Biochemist: A leucine in a long loop of the target sits at the heart of this site. The target is an N-acetyltransferase domain-containing protein from Ferrimonas balearica, with this sequence: MFFTTARLTLRPVLPEDTSWLPALRDAPSVLDLSQFDSRLPPSVVLDSMGECIGLVLIWPSAPSLWRIEFLLLDSARGQGYAQEMVRAWGHRFQQLCPGDNLEAHLQEGDEAALKVLRFAGFEPCGAGRYCLGGGL

The starting design is a 67-residue minibinder: SFLLGLVSGMPDELRANDFRILVASHVSMYMNAHGIKSYKDLPKEKKDMLQEAIDVYEEYMEKKRRQ

Predicted complex (target, then binder):
């Protein structure tokens, strides 16, 4: 899937991304291939200069429930990119998967991620979980 | 195969989870190109090939860690 925000472009992960993915400080979550859906591939985040700055993972975790994880390079933090990306992706998700819920898991004390999730319209939905839902 | 050739060309610093992400993206694009909506509907041969690529890469990384 390919889409843009004011400053960002999102595209599927490609083989050439192996050159920069190791620069992400945190390893992405372990993924079960049986969980992936053709509508929402793992996606790279590009800035306005075309530089790769981050990764978005989205996958179904239960019936009508999806999980999101987002990672940025340290050098790309502090510029509102995560807020812009997650909010835009949340709106896109609601269009693609109406009636489904999207959840993020928040590490204890991660105030930066909390700010991002709140800006994107996520609300608490359990211990350490934040949800964006179309629960009609 | 294509995926096995890809494994042999991977950078030494690529983590196993990074490789799984690459495989997942390939799977999503393959499914989209072939009109397959769910992973469980992939041919068994394709699923086995994908898992083999992951297993081969993870074994390679384990061997390198021991050196």

How do they meet?

Structural biologist: The binder's second helix lies across the site, and its Val23, Tyr39 and Ile54 gather around that leucine, target Leu33. Every structure and outcome here is a computed prediction, untested by experiment.

Biochemist: What do the binder mutations Val23Ile and Leu50Ile do?

Structural biologist: They give a predicted gain, and this candidate becomes the parent sequence, on which further mutations are made. In the second helix, Val23 rests against target Leu33, whereas Ile23 only grazes it. Position 50, in the third helix, grazes it before and after, so the contacts don't explain the gain.

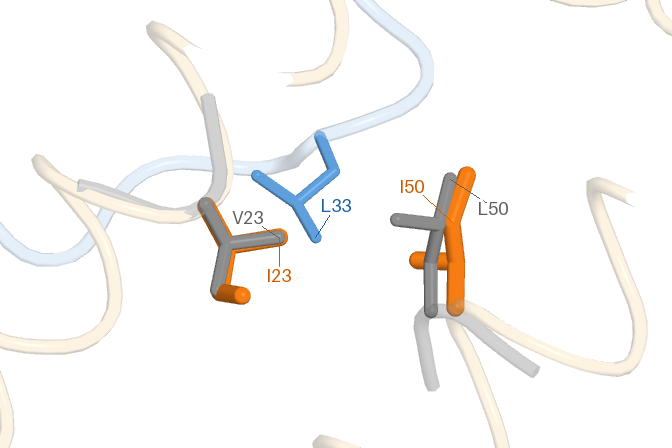
Val23Ile and Leu50Ile beside target Leu33, with old side chains gray, new ones orange and target residues blue. Each close-up shows one of several predicted models, with close polar atoms joined by dashes; the text goes by what most predictions agree on, which may be fewer bonds.

Biochemist: And Ile23Ala with Tyr39Asp?

Structural biologist: That scores far below the parent sequence, which stays. No reliable pose emerges. Tyr39, in a binder loop, had covered target Leu33 and Ser34. Shrinking Ile23 while adding a charge nearby may leave that leucine poorly sheltered.

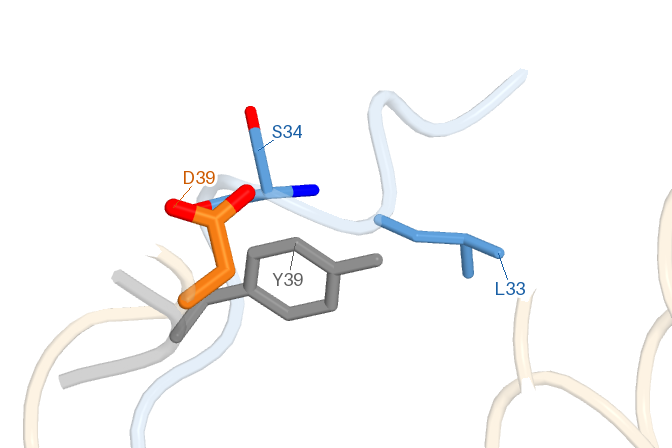
Tyr39Asp near target Leu33 and Ser34, overlaid on the parent's pose.

Biochemist: What about Ile36Gln and Tyr39Ser, both in that binder loop?

Structural biologist: The prediction is essentially unchanged, and neither is kept. Ser39 gives up the ring's contact with target Leu33 but hydrogen-bonds to the backbone of target Ser34 and Phe36. Position 36 goes from brushing target Ser38 to a backbone hydrogen bond with it. Polar contacts may be compensating for lost packing.

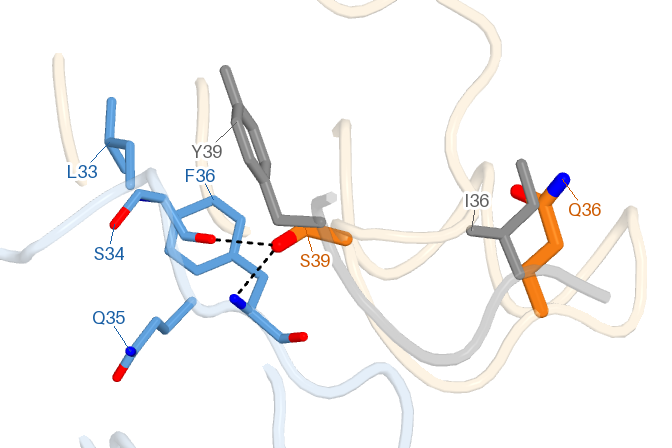
Tyr39Ser and Ile36Gln with target residues Leu33 to Phe36.

Biochemist: How does Ser28Ala with Tyr39Leu fare?

Structural biologist: It is expected to be a much weaker binder and is dropped. Ser28, in the second helix, had touched target Pro41, and Tyr39 the Leu33 loop. Without a dependable pose, I can't tell which change matters.

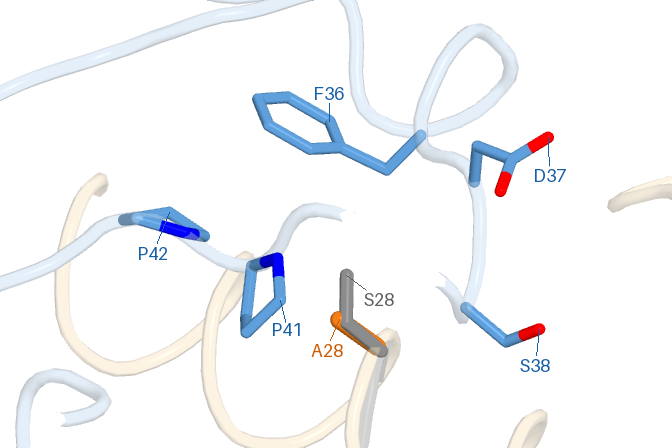
Ser28Ala near target Pro41 and Pro42, overlaid on the parent's pose.

Biochemist: Suppose Ser28Ala comes with Phe2Tyr and Asp48Ala.

Structural biologist: That scores above the parent sequence and replaces it. Ala28 keeps the contact with target Pro41, and a methyl group plausibly suits both a helix and a proline ring. Tyr2, in the first helix, newly brushes target Pro15, while position 48, in the third, stays off the target. The credit can't be divided.

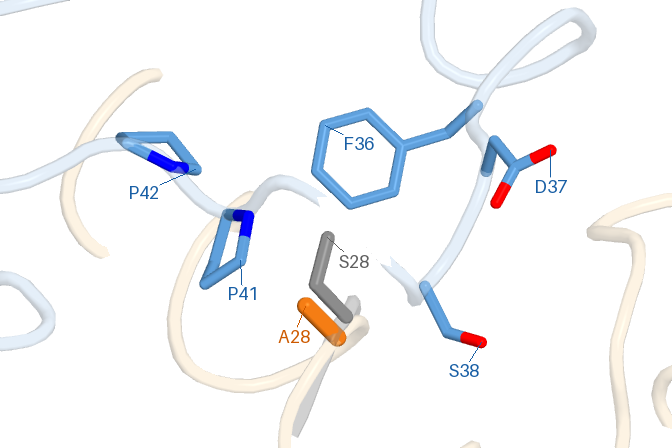
Ser28Ala with target Phe36, Pro41 and Pro42.

Biochemist: Next, Asn17Asp, Lys37Leu and Ser38Thr?

Structural biologist: A predicted loss, so the parent sequence stands. Asn17, in the second helix, hydrogen-bonds to the backbone of target Pro28 and leans on target Val30. Aspartate lacks the amide hydrogens to donate such a bond, which may be why it barely reaches the target. Binder loop positions 37 and 38 make little or no contact either way.

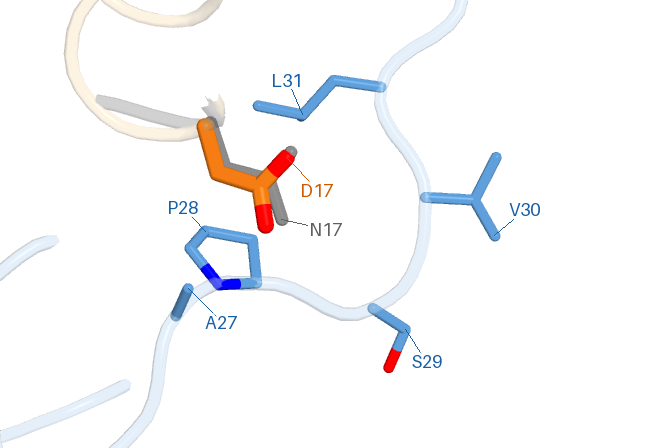
Asn17Asp beside target residues Ala27 to Leu31.

Biochemist: And Asn17Ile, Met29Glu and Ser38Asp?

Structural biologist: The predicted loss is large, and all are discarded. The binder has no convincing placement. Isoleucine can't supply Asn17's side-chain hydrogen bond, and Glu29 brings charge to the second helix where methionine lay against target Pro12 and Leu14. Either could be costly.

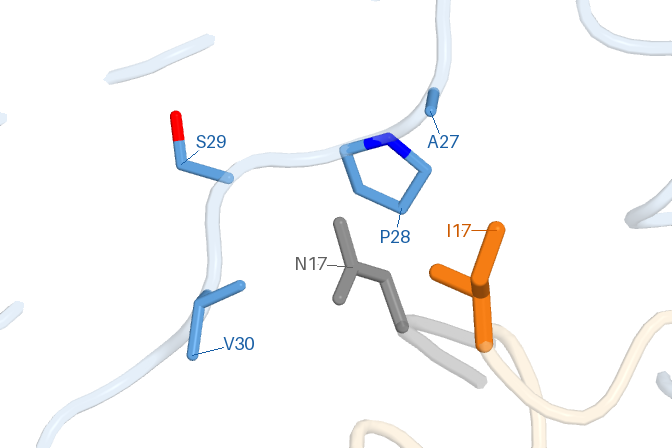
Asn17Ile near target Pro28 and Val30, overlaid on the parent's pose.

Biochemist: What happens with Ile23Val and Tyr39Leu?

Structural biologist: This candidate scores far below the parent sequence and is set aside. Its pose is uncertain. Both side chains near target Leu33 get smaller. Since the starting design docks with Val23, I suspect Leu39 in these surroundings.

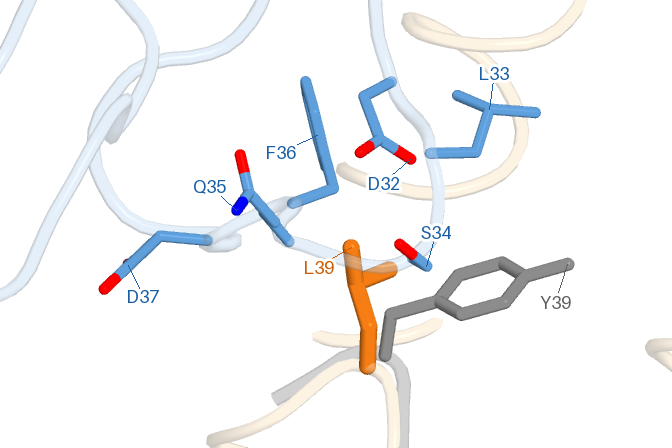
Tyr39Leu near target Leu33, Ser34 and Phe36, overlaid on the parent's pose.

Biochemist: How about Arg15Ser and Ala24Ser, both in the second helix?

Structural biologist: We expect a much weaker binder, so neither stays. No clear pose is found. Arg15 had hydrogen-bonded to the backbone of target Leu21 and Leu24, probably beyond serine's reach. Ser24 also adds a hydroxyl where alanine met nonpolar target Phe36 and Pro42.

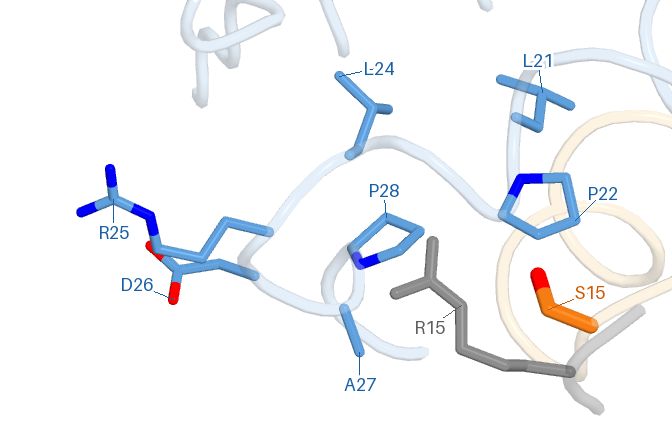
Arg15Ser near target Leu21, Leu24 and Ala27, overlaid on the parent's pose.

Biochemist: And Glu13Val with Arg15Lys?

Structural biologist: That scores below the parent sequence, which is retained. Val13, early in the second helix, touches target Pro22 as glutamate did. Lys15 preserves the backbone hydrogen bonds but shifts from target Ala27 toward Leu24, Arg25 and Asp26. Binder Asn17, Ile21 and Leu22 each lose some packing, suggesting a looser helix.

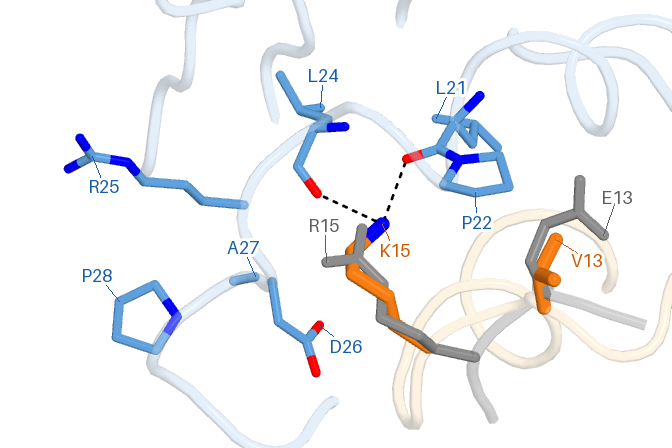
Arg15Lys and Glu13Val with target residues including Leu21, Pro22 and Leu24.

Biochemist: What of Glu13Leu, Ile21Val and Tyr39Met?

Structural biologist: They bring a large predicted loss and aren't adopted. Ile21, in the second helix, had filled a nonpolar hollow lined by target Val13, Pro28, Pro42, Leu55 and Leu57. Valine may underfill it, but with no trustworthy pose, the changes beside target Pro22 and Leu33 remain suspects too.

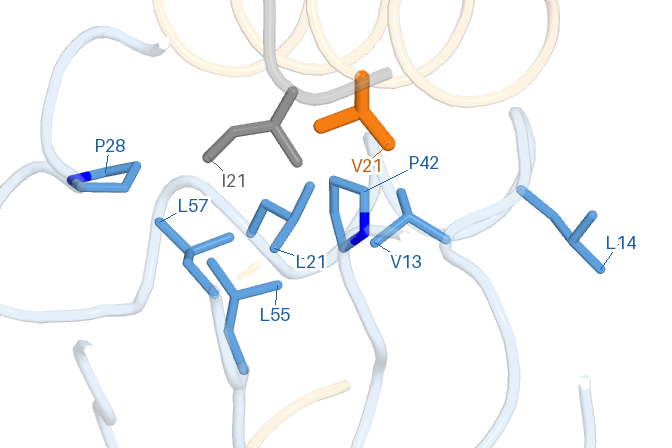
Ile21Val near target Val13, Pro28, Pro42, Leu55 and Leu57, overlaid on the parent's pose.

Biochemist: Now Asp18Ile, Tyr39Leu and Ile54Lys?

Structural biologist: This is expected to be a much stronger binder and becomes the parent sequence. In the second helix, Asp18 hardly touched the target, whereas Ile18 packs against its Leu21 and Pro22, a natural match for a nonpolar side chain. Leu39 sits against target Ser34 and Phe36 rather than Leu33. Lys54, in the third helix, keeps isoleucine's contact with target Leu33 and adds a hydrogen bond to Ser34. Tyr39Leu also appears in heavy losses, so its effect seems to depend on its companions.

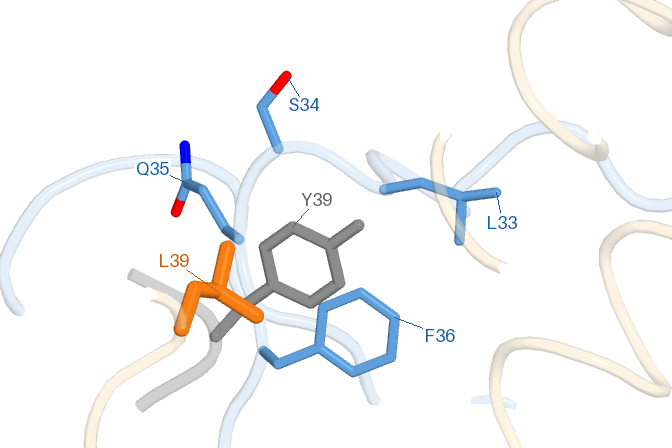
Tyr39Leu with target residues Leu33 to Phe36.

Biochemist: What do Arg20Ser and Ala28Glu do?

Structural biologist: They score far below the new parent sequence and are rejected. The pose becomes unreliable. Arg20, in the second helix, had hydrogen-bonded to target Leu31's backbone and lain along Leu31 and Leu33. Serine offers little of that surface, and glutamate may be too large or too charged beside target Pro41.

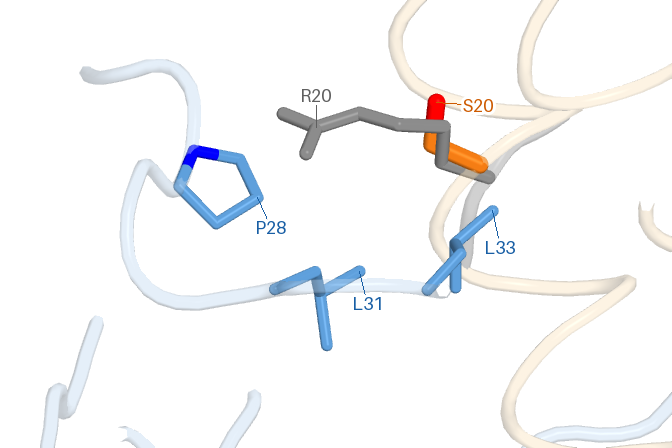
Arg20Ser near target Pro28, Leu31 and Leu33, overlaid on the parent's pose.

Biochemist: And Arg20Val with Lys54Trp?

Structural biologist: A large predicted loss leaves the parent sequence in place. Val20 still meets target Leu31 and Leu33, without the hydrogen bond. Trp54 loses lysine's hold on target Leu33 and Ser34 and only skims Leu31. The bulky ring may fit this loop poorly.

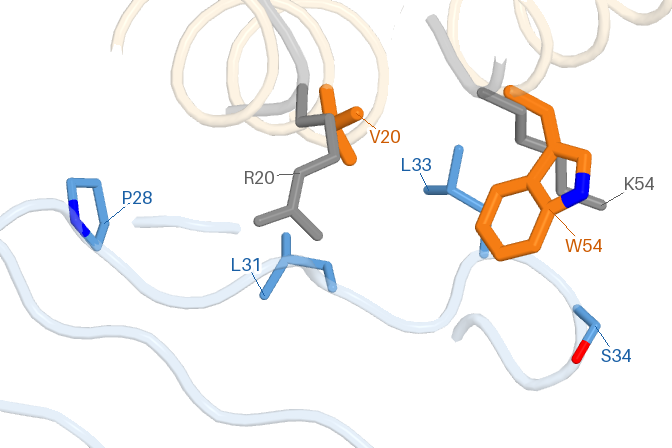
Arg20Val and Lys54Trp with target Pro28, Leu31, Leu33 and Ser34.

Biochemist: How do Leu3Ala, Asn17Tyr and Ile21Leu fare?

Structural biologist: The candidate is expected to be a weaker binder and isn't kept. Shortening Leu3, in the first helix, removes its contact with target Pro15. Position 17 moves from target Ala27 to Pro28, and position 21 trades target Val13, Pro28 and Leu31 for Pro42, Leu55 and Leu57. Side-chain shape may matter in that hollow, though nothing isolates it.

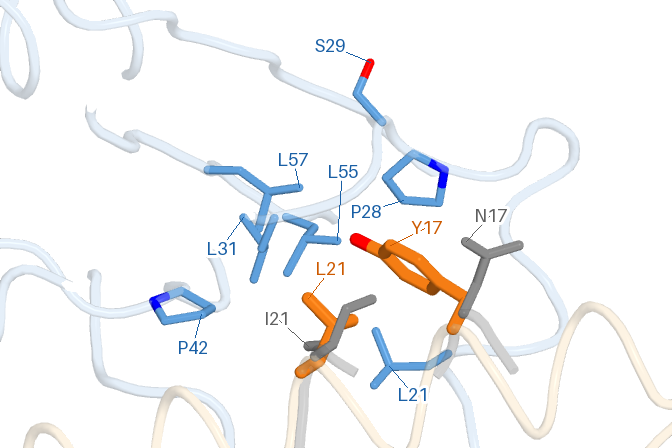
Ile21Leu and Asn17Tyr with target residues including Pro28, Leu31, Pro42 and Leu57.

Biochemist: What about Arg20Ile and Asn32Glu?

Structural biologist: They score about level with the parent sequence, which stays. Ile20 keeps the packing on target Leu31 and Leu33, so arginine's hydrogen bond appears dispensable here, perhaps offset by binder Asn17 regaining its bond to target Pro28. Position 32, late in the second helix, switches from target Ser38 to Met1.

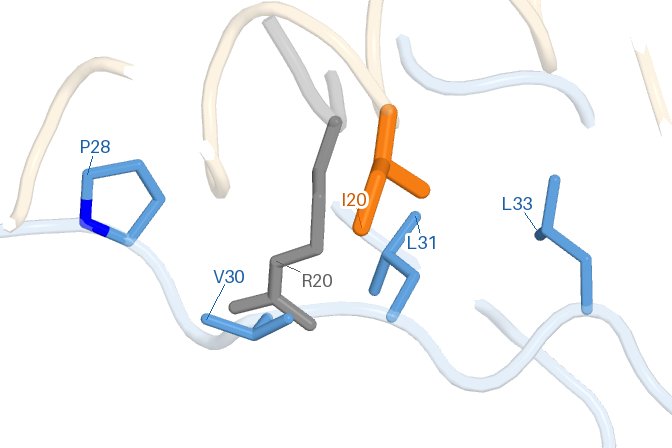
Arg20Ile with target Pro28, Val30, Leu31 and Leu33.

Biochemist: And Arg20Met, Ile50Trp and Lys54Leu?

Structural biologist: That is a large predicted loss, and none carries forward. The binder shifts, and none of the new side chains holds a steady contact. Their predecessors all packed against target Leu33, with Ile50 also meeting Phe36. Crowding by tryptophan or losing the bond to target Ser34 could be responsible.

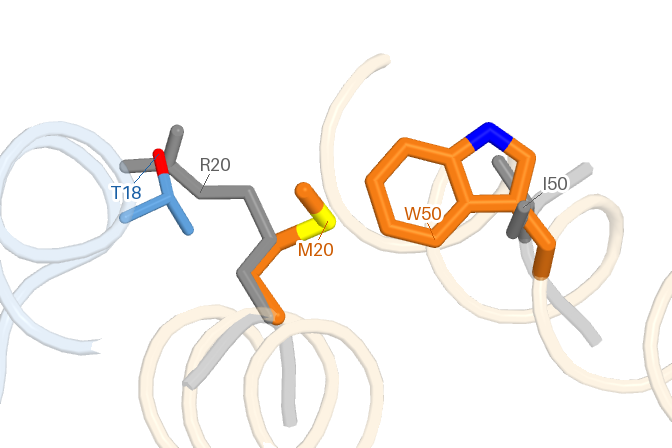
Arg20Met and Ile50Trp with target Thr18, the old binder overlaid on the new pose.

Biochemist: What happens with Leu14Trp and Met31Ser?

Structural biologist: They score below the parent sequence and are left out. At opposite ends of the second helix, Trp14 spreads from target Pro22 onto Leu21, Leu24 and Asp26 through Pro28, while Ser31 still touches target Phe36, as methionine did. But binder Ile18, Arg20 and Ala24 lose packing on target Pro22, Leu31 and Trp59, respectively. The broad ring may gain surface at its neighbors' expense.

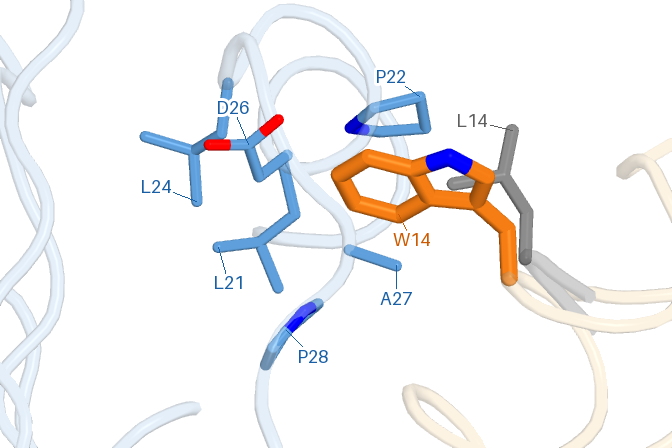
Leu14Trp with target residues including Leu21, Pro22, Ala27 and Pro28.

Biochemist: Which candidate is best overall?

Structural biologist: The one carrying Phe2Tyr, Asp18Ile, Val23Ile, Ser28Ala, Tyr39Leu, Asp48Ala, Leu50Ile and Ile54Lys. It is expected to be a much stronger binder than the starting design, with a confidently modelled interface. Its sequence is: SYLLGLVSGMPDELRANIFRILIASHVAMYMNAHGIKSLKDLPKEKKAMIQEAKDVYEEYMEKKRRQ

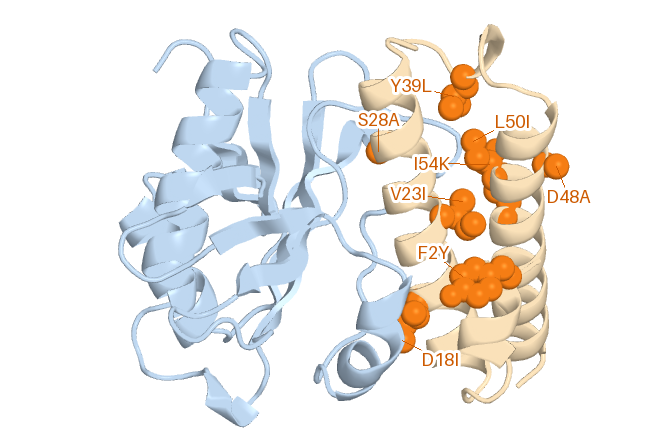
The final complex, with the target pale blue, the binder pale orange and side chains that differ from the start as orange spheres.

Biochemist: So what does this target want from a binder?

Structural biologist: The predictions favor a largely nonpolar face on the second helix: Ile18 against target Leu21 and Pro22, Ile21 against target Val13, Pro28 and Leu31, and Met29 against target Pro12 and Leu14. Small alanines at 24 and 28 suit target Pro42 and Pro41, while binder Ser25 hydrogen-bonds to target Val13's backbone.

Around the target's Leu33 loop, they favor arginine or isoleucine at 20, Ile50 for packing, and Lys54 for packing plus a hydrogen bond to Ser34. Leucine at 39 is favored only in the design that also has Ile18 and Lys54.

They disfavor candidates with acidic residues at 17, 28, 29 or 39, tryptophan at 14, 50 or 54, serine at 20 or 24, or replacements for Arg15 or Ile21. Since those mutations all come in combinations, each is a caution rather than a rule.